# Designing a minibinder for Tll1015

A phenylalanine on a loop of the Tll1015 protein from Thermosynechococcus is the landmark of this binding site, with histidines, prolines and tyrosines nearby. The binder is a helical protein of 79 residues. Every structure and binding outcome described here is computed, and none is measured.

Target sequence: MADLPSISLITATYNAAQHLPGLIESVRQQSDRAFEWIVIDGASEDGTLDLIRGAQDVITDYVSEPDFGIFHALNKGIQRATGDYYLVVGADDRLDPLAIANYKQAAASSQADLISAYIYSEKKAIIKPTGGAIWHHGVQAFITTQSVGTLIKRNLHEHYGYYSHYYPTAADALFILKVQQGGGKITTAEFIAGQYNTKGFSYRYKANLLCELFLIQKEFFPKSIQLLLLIYRLIKNYRYL

Starting binder: MTFEEKLEKILLEKPDELSATQFQVLALILADRYEKRIKELEKQKEDKGAAEELEQLKKEYKNLIEELYKIYKEFRKKE

Predicted complex (target, then binder):
């Protein structure tokens, strides 16, 4: 019997053999070992599946089958999850040894729908929510990342639906914005949950993200302001476009 | 031709007319429609007719997804 809310970890993998061992080790080192870890593999061809099979001391359930992107895989994982909350952990992320214990305490004390913690970047900078206006900063105003840095109450998907098929890069931002705009309770927990890997992004990937965020945010905030923000962000980031 | 049949035809026969993102989104819509139908039939698995339809649909879905995935991987290699 647990007095604290339960947590499901969800990881989508695709040809992640280089990075997955580090994540597996960080999960093995958790001070709180009472969690389920669901791994959804996109039919990897590089030995990722062998690593998953070799980590069944910490991986509770896995499936390997074709998918059409990270949110397709994450939706499969969420539908299999049984925890009160879930945490998305990328195959190239790492958890702090106290992450699960701290998230459980934050969930118990706040009973929030979304719990945002701090993360390291690979450059050792601490990343926190930006604060400020949501129409301007989007979801980053109130959460650090949509992965290792944000614990999500699982039953929100019964109310707000699963991750959209229409936004291959930013479907998580849409879901989180729906929760916030729908009156969901969001809190910041003052601990470092882990390390977020921000290794490079393709020129095309950055443009896709900015365009999807515009399409998402224009449904909640004035379209003209969102268009100006899109233009500004494209100019600001042109070297990556 | 049904919506699903039209979508399958475009995805399987004319993928070069689509961007990687367009292919991904349309493939997901098609997969979602199959997955929902399978889920509905699983609720009725005690019915012998539904159980037979379920097995046939799972086979069709598996074959379709494998074909679409091969094409999807080729888009991913170009990017």
């Amino acid at each position: 019997m647990a007095d604290l809310p339960s947590i499901s970890l969800i990881t989508a993998t695709y040809n992640a053999a280089q990075h997955l061992p580090g994540l597996i080790e960080s999960v093995r080192q958790q001070s709180d070992r009472a969690f389920e870890w669901i791994v959804i593999d996109g039919a990897s061809e590089d030995g990722t599946l062998d690593l998953i099979r070799g980590a069944q001391d910490v991986i509770t359930d896995y499936v390997s089958e074709p998918d059409f992107g990270i949110f397709h895989a994450l939706n499969k994982g969420i539908q299999r999850a049984t925890g009160d909350y879930y945490l998305v952990v990328g195959a190239d992320d790492r958890l702090d040894p106290l992450a699960i214990a701290n998230y459980k305490q934050a969930a118990a004390s706040s009973q929030a729908d979304l719990i945002s913690a701090y993360i390291y970047s690979e450059k050792k900078a601490i990343i926190k929510p930006t604060g400020g206006a949501i129409w301007h900063h989007g979801v980053q105003a109130f959460i650090t990342t949509q992965s290792v840095g944000t614990l999500i109450k699982r039953n929100l998907h019964e109310h707000y639906g699963y991750y959209s098929h229409y936004y291959p890069t930013a479907a998580d931002a849409l879901f989180i914005l729906k929760v916030q705009q729908g009156g969901g309770k969001i809190t910041t927990a003052e601990f470092i949950a882990g390390q977020y890997n921000t290794k490079g992004f393709s020129y095309r990937y950055k443009a896709n993200l900015l365009c999807e965020l515009f399409l998402i945010q224009k449904e909640f905030f004035p379209k003209s302001i969102q268009l100006l923000l899109l233009i500004y962000r494209l100019i600001k980031n042109y070297r990556y476009l | 031709m049904t919506f699903e049949e039209k979508l399958e035809k475009i995805l399987l026969e004319k993928p070069d007319e689509l961007s990687a993102t367009q292919f991904q989104v349309l493939a997901l819509i098609l997969a979602d429609r199959y997955e929902k139908r399978i889920k509905e039939l699983e609720k009725q698995k005690e019915d012998k007719g539904a159980a037979e339809e379920l097995e046939q649909l799972k086979k069709e879905y598996k074959n379709l997804i494998e074909e679409l995935y091969k094409i999807y991987k080729e888009f991913r290699k170009k990017e």

That phenylalanine is target F68. The binder surrounds it with Q24, A27 and L28 from helix 2, and I65, L68 and Y72 from helix 3. Helix 2 also meets target H72, H165, Y166 and P168. Each candidate makes several replacements in the parent, meaning the best binder so far, and is compared with it.

## Candidate 1

Problem: Does a variant with E35->L, L68->A and Y69->L gain or lose predicted affinity?

Solution: It loses a great deal of predicted affinity and has no reliable pose. In the parent, binder E35 hydrogen-bonds to target H72, binder Y69 bonds to the backbone of target G42, and binder L68 rests against target F68. Leucine side chains can make neither bond and alanine has little reach, so any of these losses could matter. The parent stays.

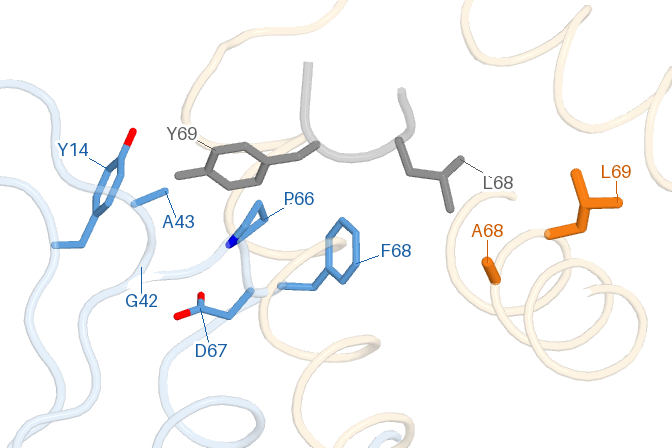
Y69->L and L68->A are laid onto the parent's pose near target G42, P66 and F68, with old side chains gray, new ones orange and target residues blue. In every panel, a dashed line is a polar contact in that particular model; only those that persist from model to model count as bonds in the text.

## Candidate 2

Problem: How do Q24->R, Y72->F and K73->R look for binding?

Solution: Poor; predicted binding deteriorates sharply, and they are dropped. Binder Q24 normally hydrogen-bonds to the backbone of target F68, while binder K73 forms a salt bridge with target E45. The replacements at 72 and 73 preserve a ring and a charge, making the long, charged arginine at 24 the likeliest cause, though no dependable pose is available to check.

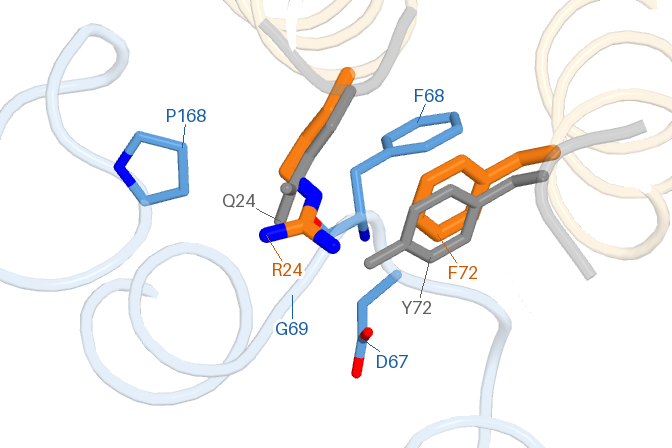
Q24->R and Y72->F are shown with target D67, F68, G69 and P168.

## Candidate 3

Problem: Do L28->A, D32->S and I65->V help or hurt?

Solution: They help predicted binding, and all three enter the new parent. On helix 2, binder S32 makes a hydrogen bond to target H165 that aspartate did not. Binder A28 still touches that histidine but gives up leucine's contacts with target F68 and H72. On helix 3, binder V65 keeps isoleucine's contacts with target P66 and F68.

Elsewhere, binder I29 reaches target H165 and binder A31 reaches target F68, while binder Q24 slips off target P168. Smaller side chains may let helix 2 settle closer, but the credit belongs to the set.

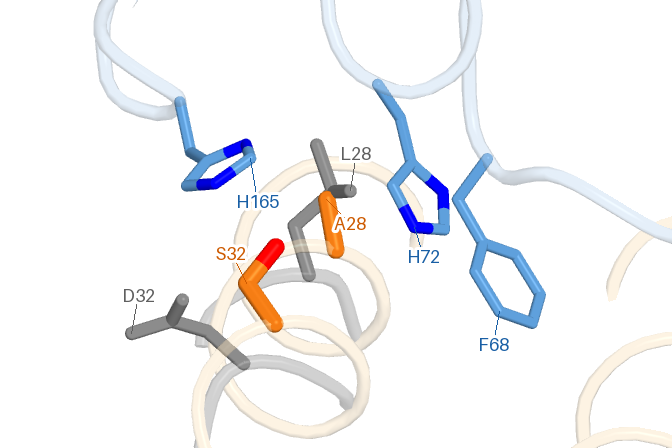
L28->A and D32->S are shown with target F68, H72 and H165.

## Candidate 4

Problem: How do K14->Y, Q24->F and V25->A alter recognition of the target?

Solution: Modelled recognition worsens greatly, with no clear placement of the binder, so the parent stands. Phenylalanine at 24 cannot supply glutamine's bond to the target backbone, and alanine at 25 offers less surface to target Y166 and P168. Binder K14 lies in a loop without lasting target contact, so the helix 2 replacements seem more responsible.

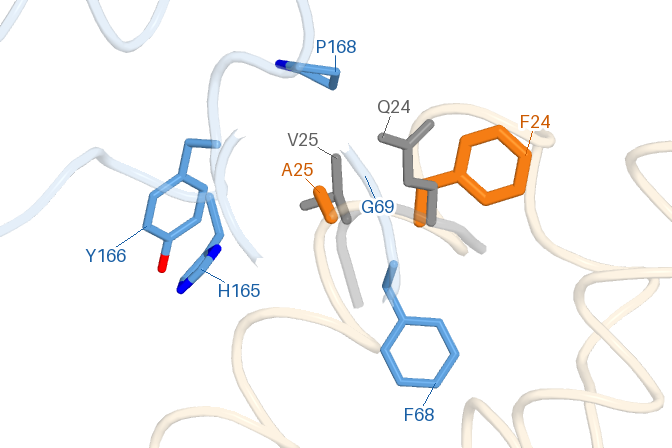
Q24->F and V25->A are shown with target F68, Y166 and P168.

## Candidate 5

Problem: Is there any binding penalty or bonus from V25->I, K39->L and L64->I?

Solution: The prediction is a bonus, and this candidate becomes the parent. Binder I25 lies against target Y166 and P168 as valine did, and its extra carbon may fit those rings better. Binder position 39 only grazes target Q79 before and after, and position 64 on helix 3 has no consistent target partner. These unchanged contacts do not explain the gain.

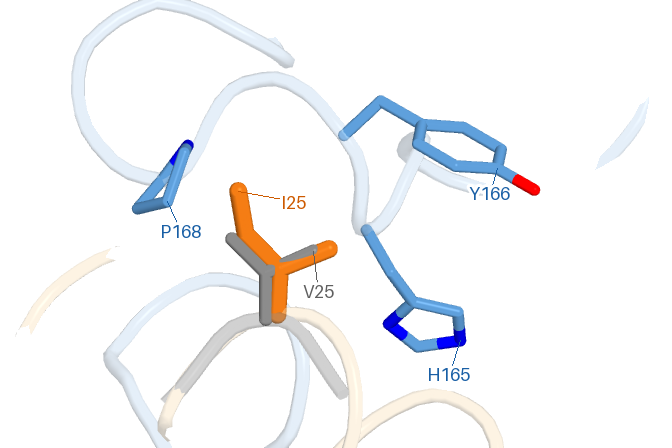
V25->I is shown with target H165, Y166 and P168.

## Candidate 6

Problem: Should Q24->I, A27->Y and Y69->F go into affinity maturation?

Solution: No; they are predicted to undermine binding severely, and no trustworthy pose emerges. The new side chains at 24 and 69 lack the polar groups that bond to the backbone of target F68 and G42. Tyrosine at 27 also puts a large ring where alanine already touches target F68, which may crowd it.

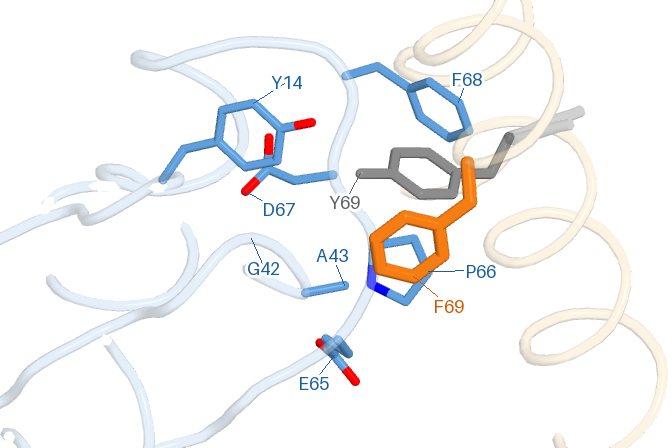
Y69->F is laid onto the parent's pose near target G42, P66 and F68.

## Candidate 7

Problem: Is affinity expected to rise or fall with I29->R, E35->R and Y69->K?

Solution: Expected affinity falls steeply, the pose is uncertain, and the parent remains. Binder I29 had nestled against target H165 and Y166, and binder Y69 against target P66 and F68. Flexible, charged side chains probably suit those ring surfaces poorly. Arginine at 35 also reverses the charge of the residue that bonds to target H72.

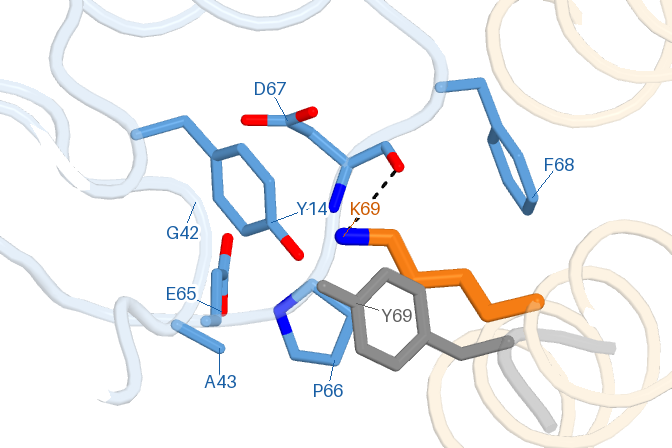
Y69->K is shown with target G42, P66 and F68.

## Candidate 8

Problem: What is the binding outlook for A27->V, E35->S and L68->M?

Solution: Poor; computed binding is far weaker, without a settled pose, and none is kept. Serine is probably too short to reach target H72 as glutamate does. Binder positions 27 and 68 both border target F68, where branched valine and flexible methionine could disturb the fit despite being nonpolar.

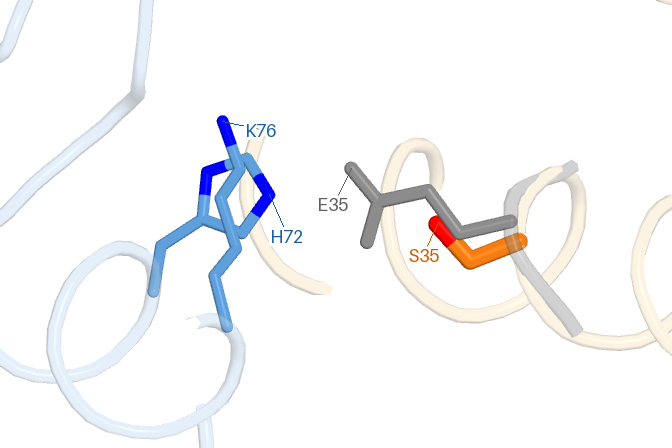
E35->S is laid onto the parent's pose near target H72 and K76.

## Candidate 9

Problem: Is binding helped or hurt by A28->V, A31->D and Y61->S?

Solution: Predicted binding is badly hurt, no convincing complex forms, and the parent stays. Binder A28 touches target H165 and binder A31 touches target F68. Valine adds bulk to the former, while aspartate would bring a charge against the phenyl ring, a plausibly costly pairing. Binder Y61 only brushes target E65, although its ring might support the binder's own fold.

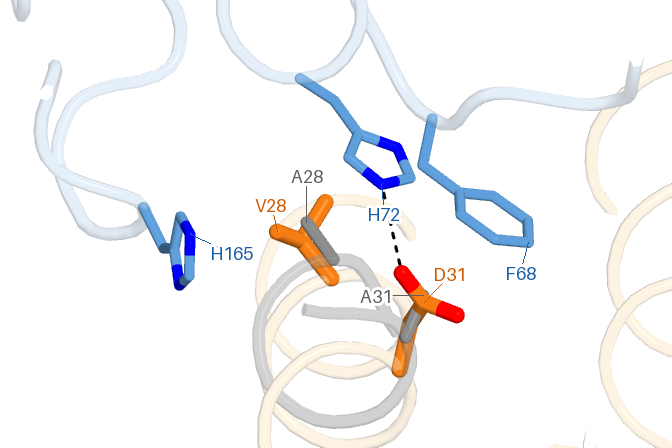
A28->V and A31->D are shown with target F68, H72 and H165.

## Candidate 10

Problem: What do A28->V, Y69->I and K73->H do to recognition?

Solution: Predicted recognition becomes much worse, leaving the pose unresolved, and they are discarded. Isoleucine cannot reproduce tyrosine's bond to target G42, and mostly neutral histidine is a weak substitute in lysine's salt bridge with target E45. A28->V recurs, but again in company, so its own effect is unknown.

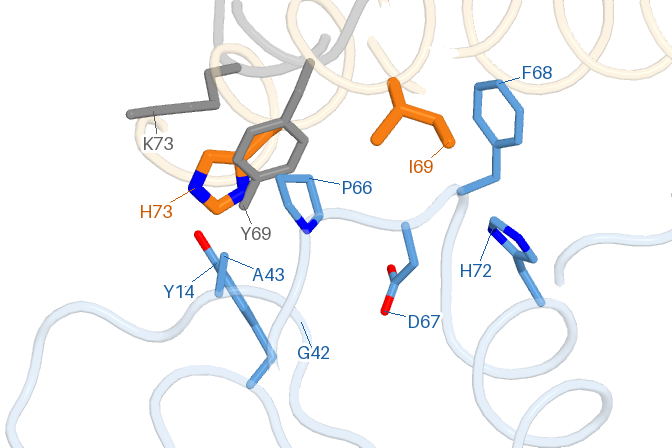
Y69->I and K73->H are shown with target G42, P66 and F68.

## Candidate 11

Problem: Do Q24->L, I25->F and Y69->M bring a penalty or a bonus?

Solution: They bring a heavy predicted penalty and no reliable pose, so the parent holds. Leucine and methionine offer nonpolar surface but cannot replace the bonds from binder Q24 and Y69 to the target backbone. Phenylalanine may also be too large for isoleucine's place beside target Y166 and P168.

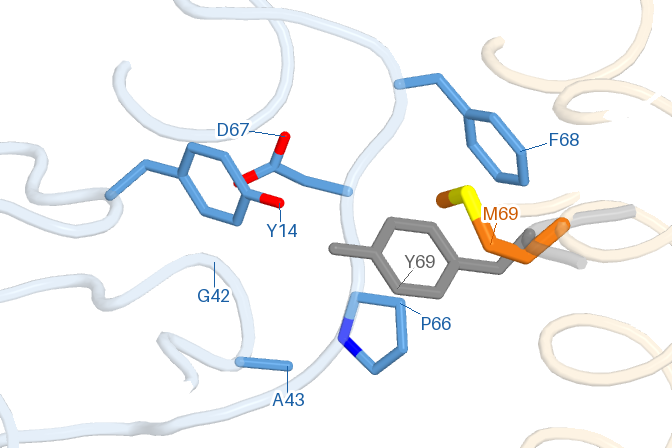
Y69->M is shown with target G42, P66 and F68.

## Candidate 12

Problem: Do Q24->M, V65->L and Y69->F belong in an affinity-maturation round?

Solution: No; modelled binding suffers greatly, and the binder's placement is unclear. Methionine and phenylalanine roughly preserve the sizes of binder Q24 and Y69, suggesting that shape without hydrogen bonding is insufficient. However, leucine at 65 could also upset the packing against target P66 and F68.

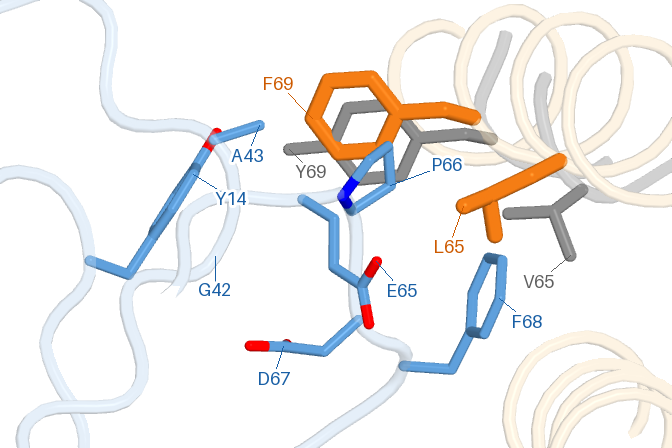
Y69->F and V65->L are shown with target G42, P66 and F68.

## Candidate 13

Problem: Does the binder gain or lose predicted affinity with L12->F and F75->K?

Solution: It gains predicted affinity, and both replacements carry forward. Neither binder position 12 on helix 1 nor 75 on helix 3 holds a lasting target contact, before or after. Elsewhere, binder E35 now leans on target K76 and binder L39 on target Q79, while binder R76 leaves target Y14. The helices may repack internally and shift the binding face, but the contacts give no direct explanation.

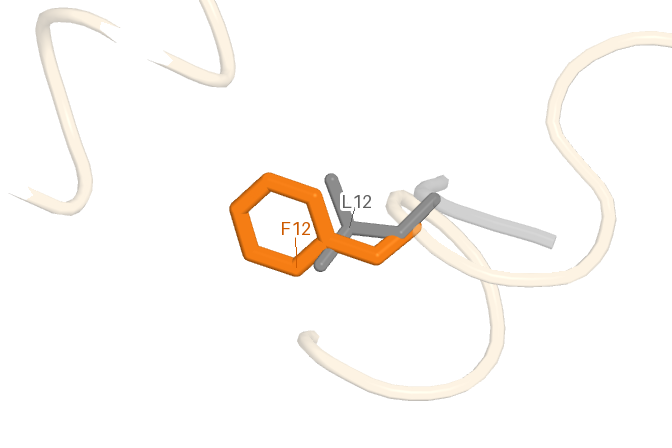
L12->F is shown with no target residue near enough to draw.

## Candidate 14

Problem: How does binding look with Q24->L, I25->Y and L68->W?

Solution: Poor; it deteriorates drastically in the prediction, with no credible pose, and the parent is retained. Leucine removes the amide that bonds to the backbone of target F68. The large rings at binder 25 and 68 may overfill spaces that isoleucine occupies beside target Y166 and leucine beside target F68.

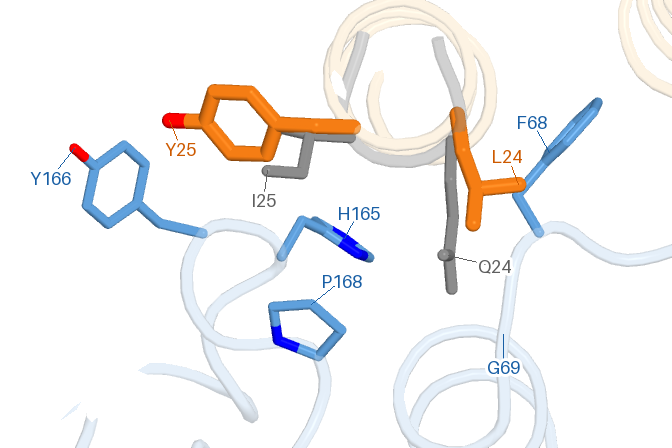
I25->Y and Q24->L are shown with target F68, Y166 and P168.

## Candidate 15

Problem: Would S32->K, E35->L and Y61->I help or hurt?

Solution: They hurt predicted binding greatly, leave the pose in doubt, and are set aside. In the parent, binder S32, E35 and Y61 hydrogen-bond to target H165, H72 and E65, respectively. Removing binder E35 would relieve its like-charge pairing with target E65, but losing these polar partnerships probably outweighs that relief.

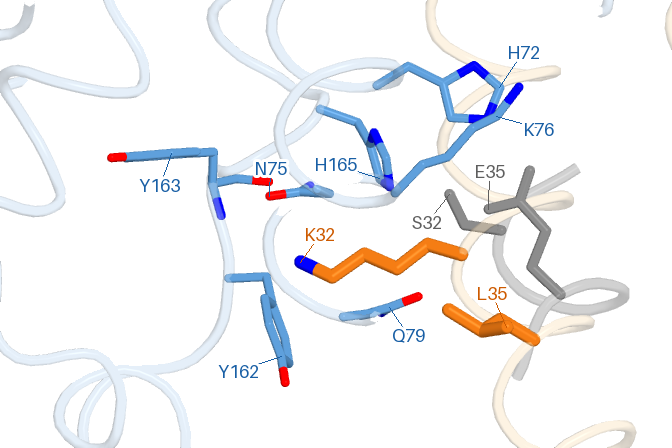
E35->L and S32->K are laid onto the parent's pose near target H72, K76 and H165.

## Candidate 16

Problem: How does recognition respond to I25->V, A31->I and E66->K?

Solution: Computed recognition worsens greatly, so the parent stays. Binder V25 still meets target Y166 and P168, binder I31 still meets target F68, and position 66 remains without a regular target partner. Yet binder E35, L39 and V65 lose their packing against target K76, Q79 and F68, respectively. Since earlier parents carry valine at 25, a reasonable inference is that bulk at 31 wedges the surfaces apart.

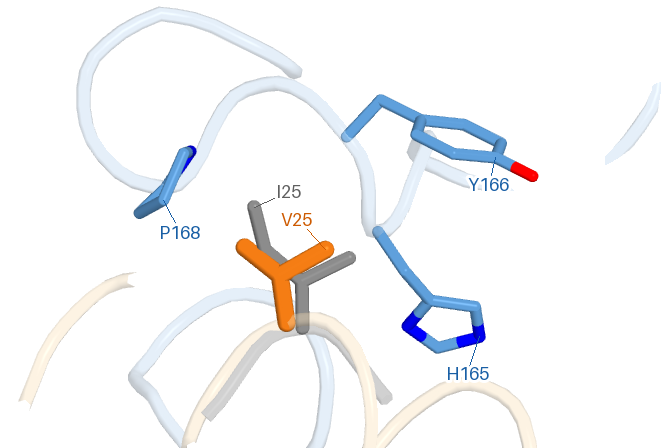
I25->V is shown with target H165, Y166 and P168.

## Candidate 17

Problem: Is there a binding cost or benefit to I25->M, S32->L and L68->I?

Solution: There is a large predicted cost, and they are not adopted. Binder M25 keeps target Y166 but trades target P168 for H165. Binder L32 touches target H72 and gives up serine's bond to target H165, while binder I68 stays against target F68. The lost bond and proline contact are both plausible causes.

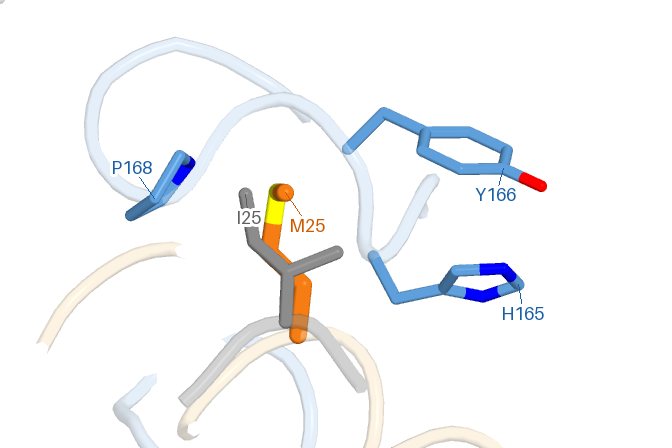
I25->M is shown with target H165, Y166 and P168.

## What the target wants

Candidate 13 is the best design overall, with a confidently modelled interface and far better predicted binding than the start. It carries L12->F, V25->I, L28->A, D32->S, K39->L, L64->I, I65->V and F75->K.

Final binder: MTFEEKLEKILFEKPDELSATQFQILAAILASRYEKRILELEKQKEDKGAAEELEQLKKEYKNIVEELYKIYKEKRKKE

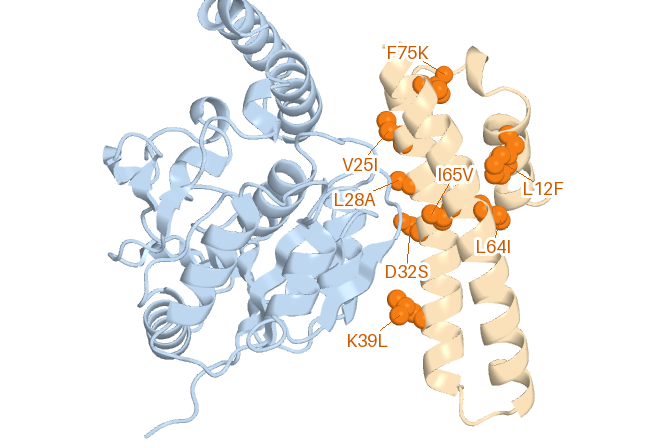
The final complex shows the target in pale blue and the binder in pale orange, with side chains that differ from the start as orange spheres.

The predictions favor a snug enclosure for target F68, with small alanines at binder 27 and 31, aliphatic V65 and L68, and aromatic Y69 and Y72. Along helix 2, they favor a small A28 beside target H72 and H165, and isoleucines at 25 and 29 over the target patch of H165, Y166 and P168.

They also favor polar partners around that packing: binder Q24 for the backbone of target F68, binder S32 for target H165, binder E35 for target H72, and binder Y61 for target E65. Binder Y69 bonds to target Y14 in the final model and to target G42 in earlier ones.

Because replacements always come in groups, these preferences are inferences. Still, every candidate that replaces binder Q24, E35 or Y69 fares far worse. The predictions favor keeping those side chains and avoiding added bulk at binder 27, 28, 31 and 32, large rings at 25, and charges against target F68.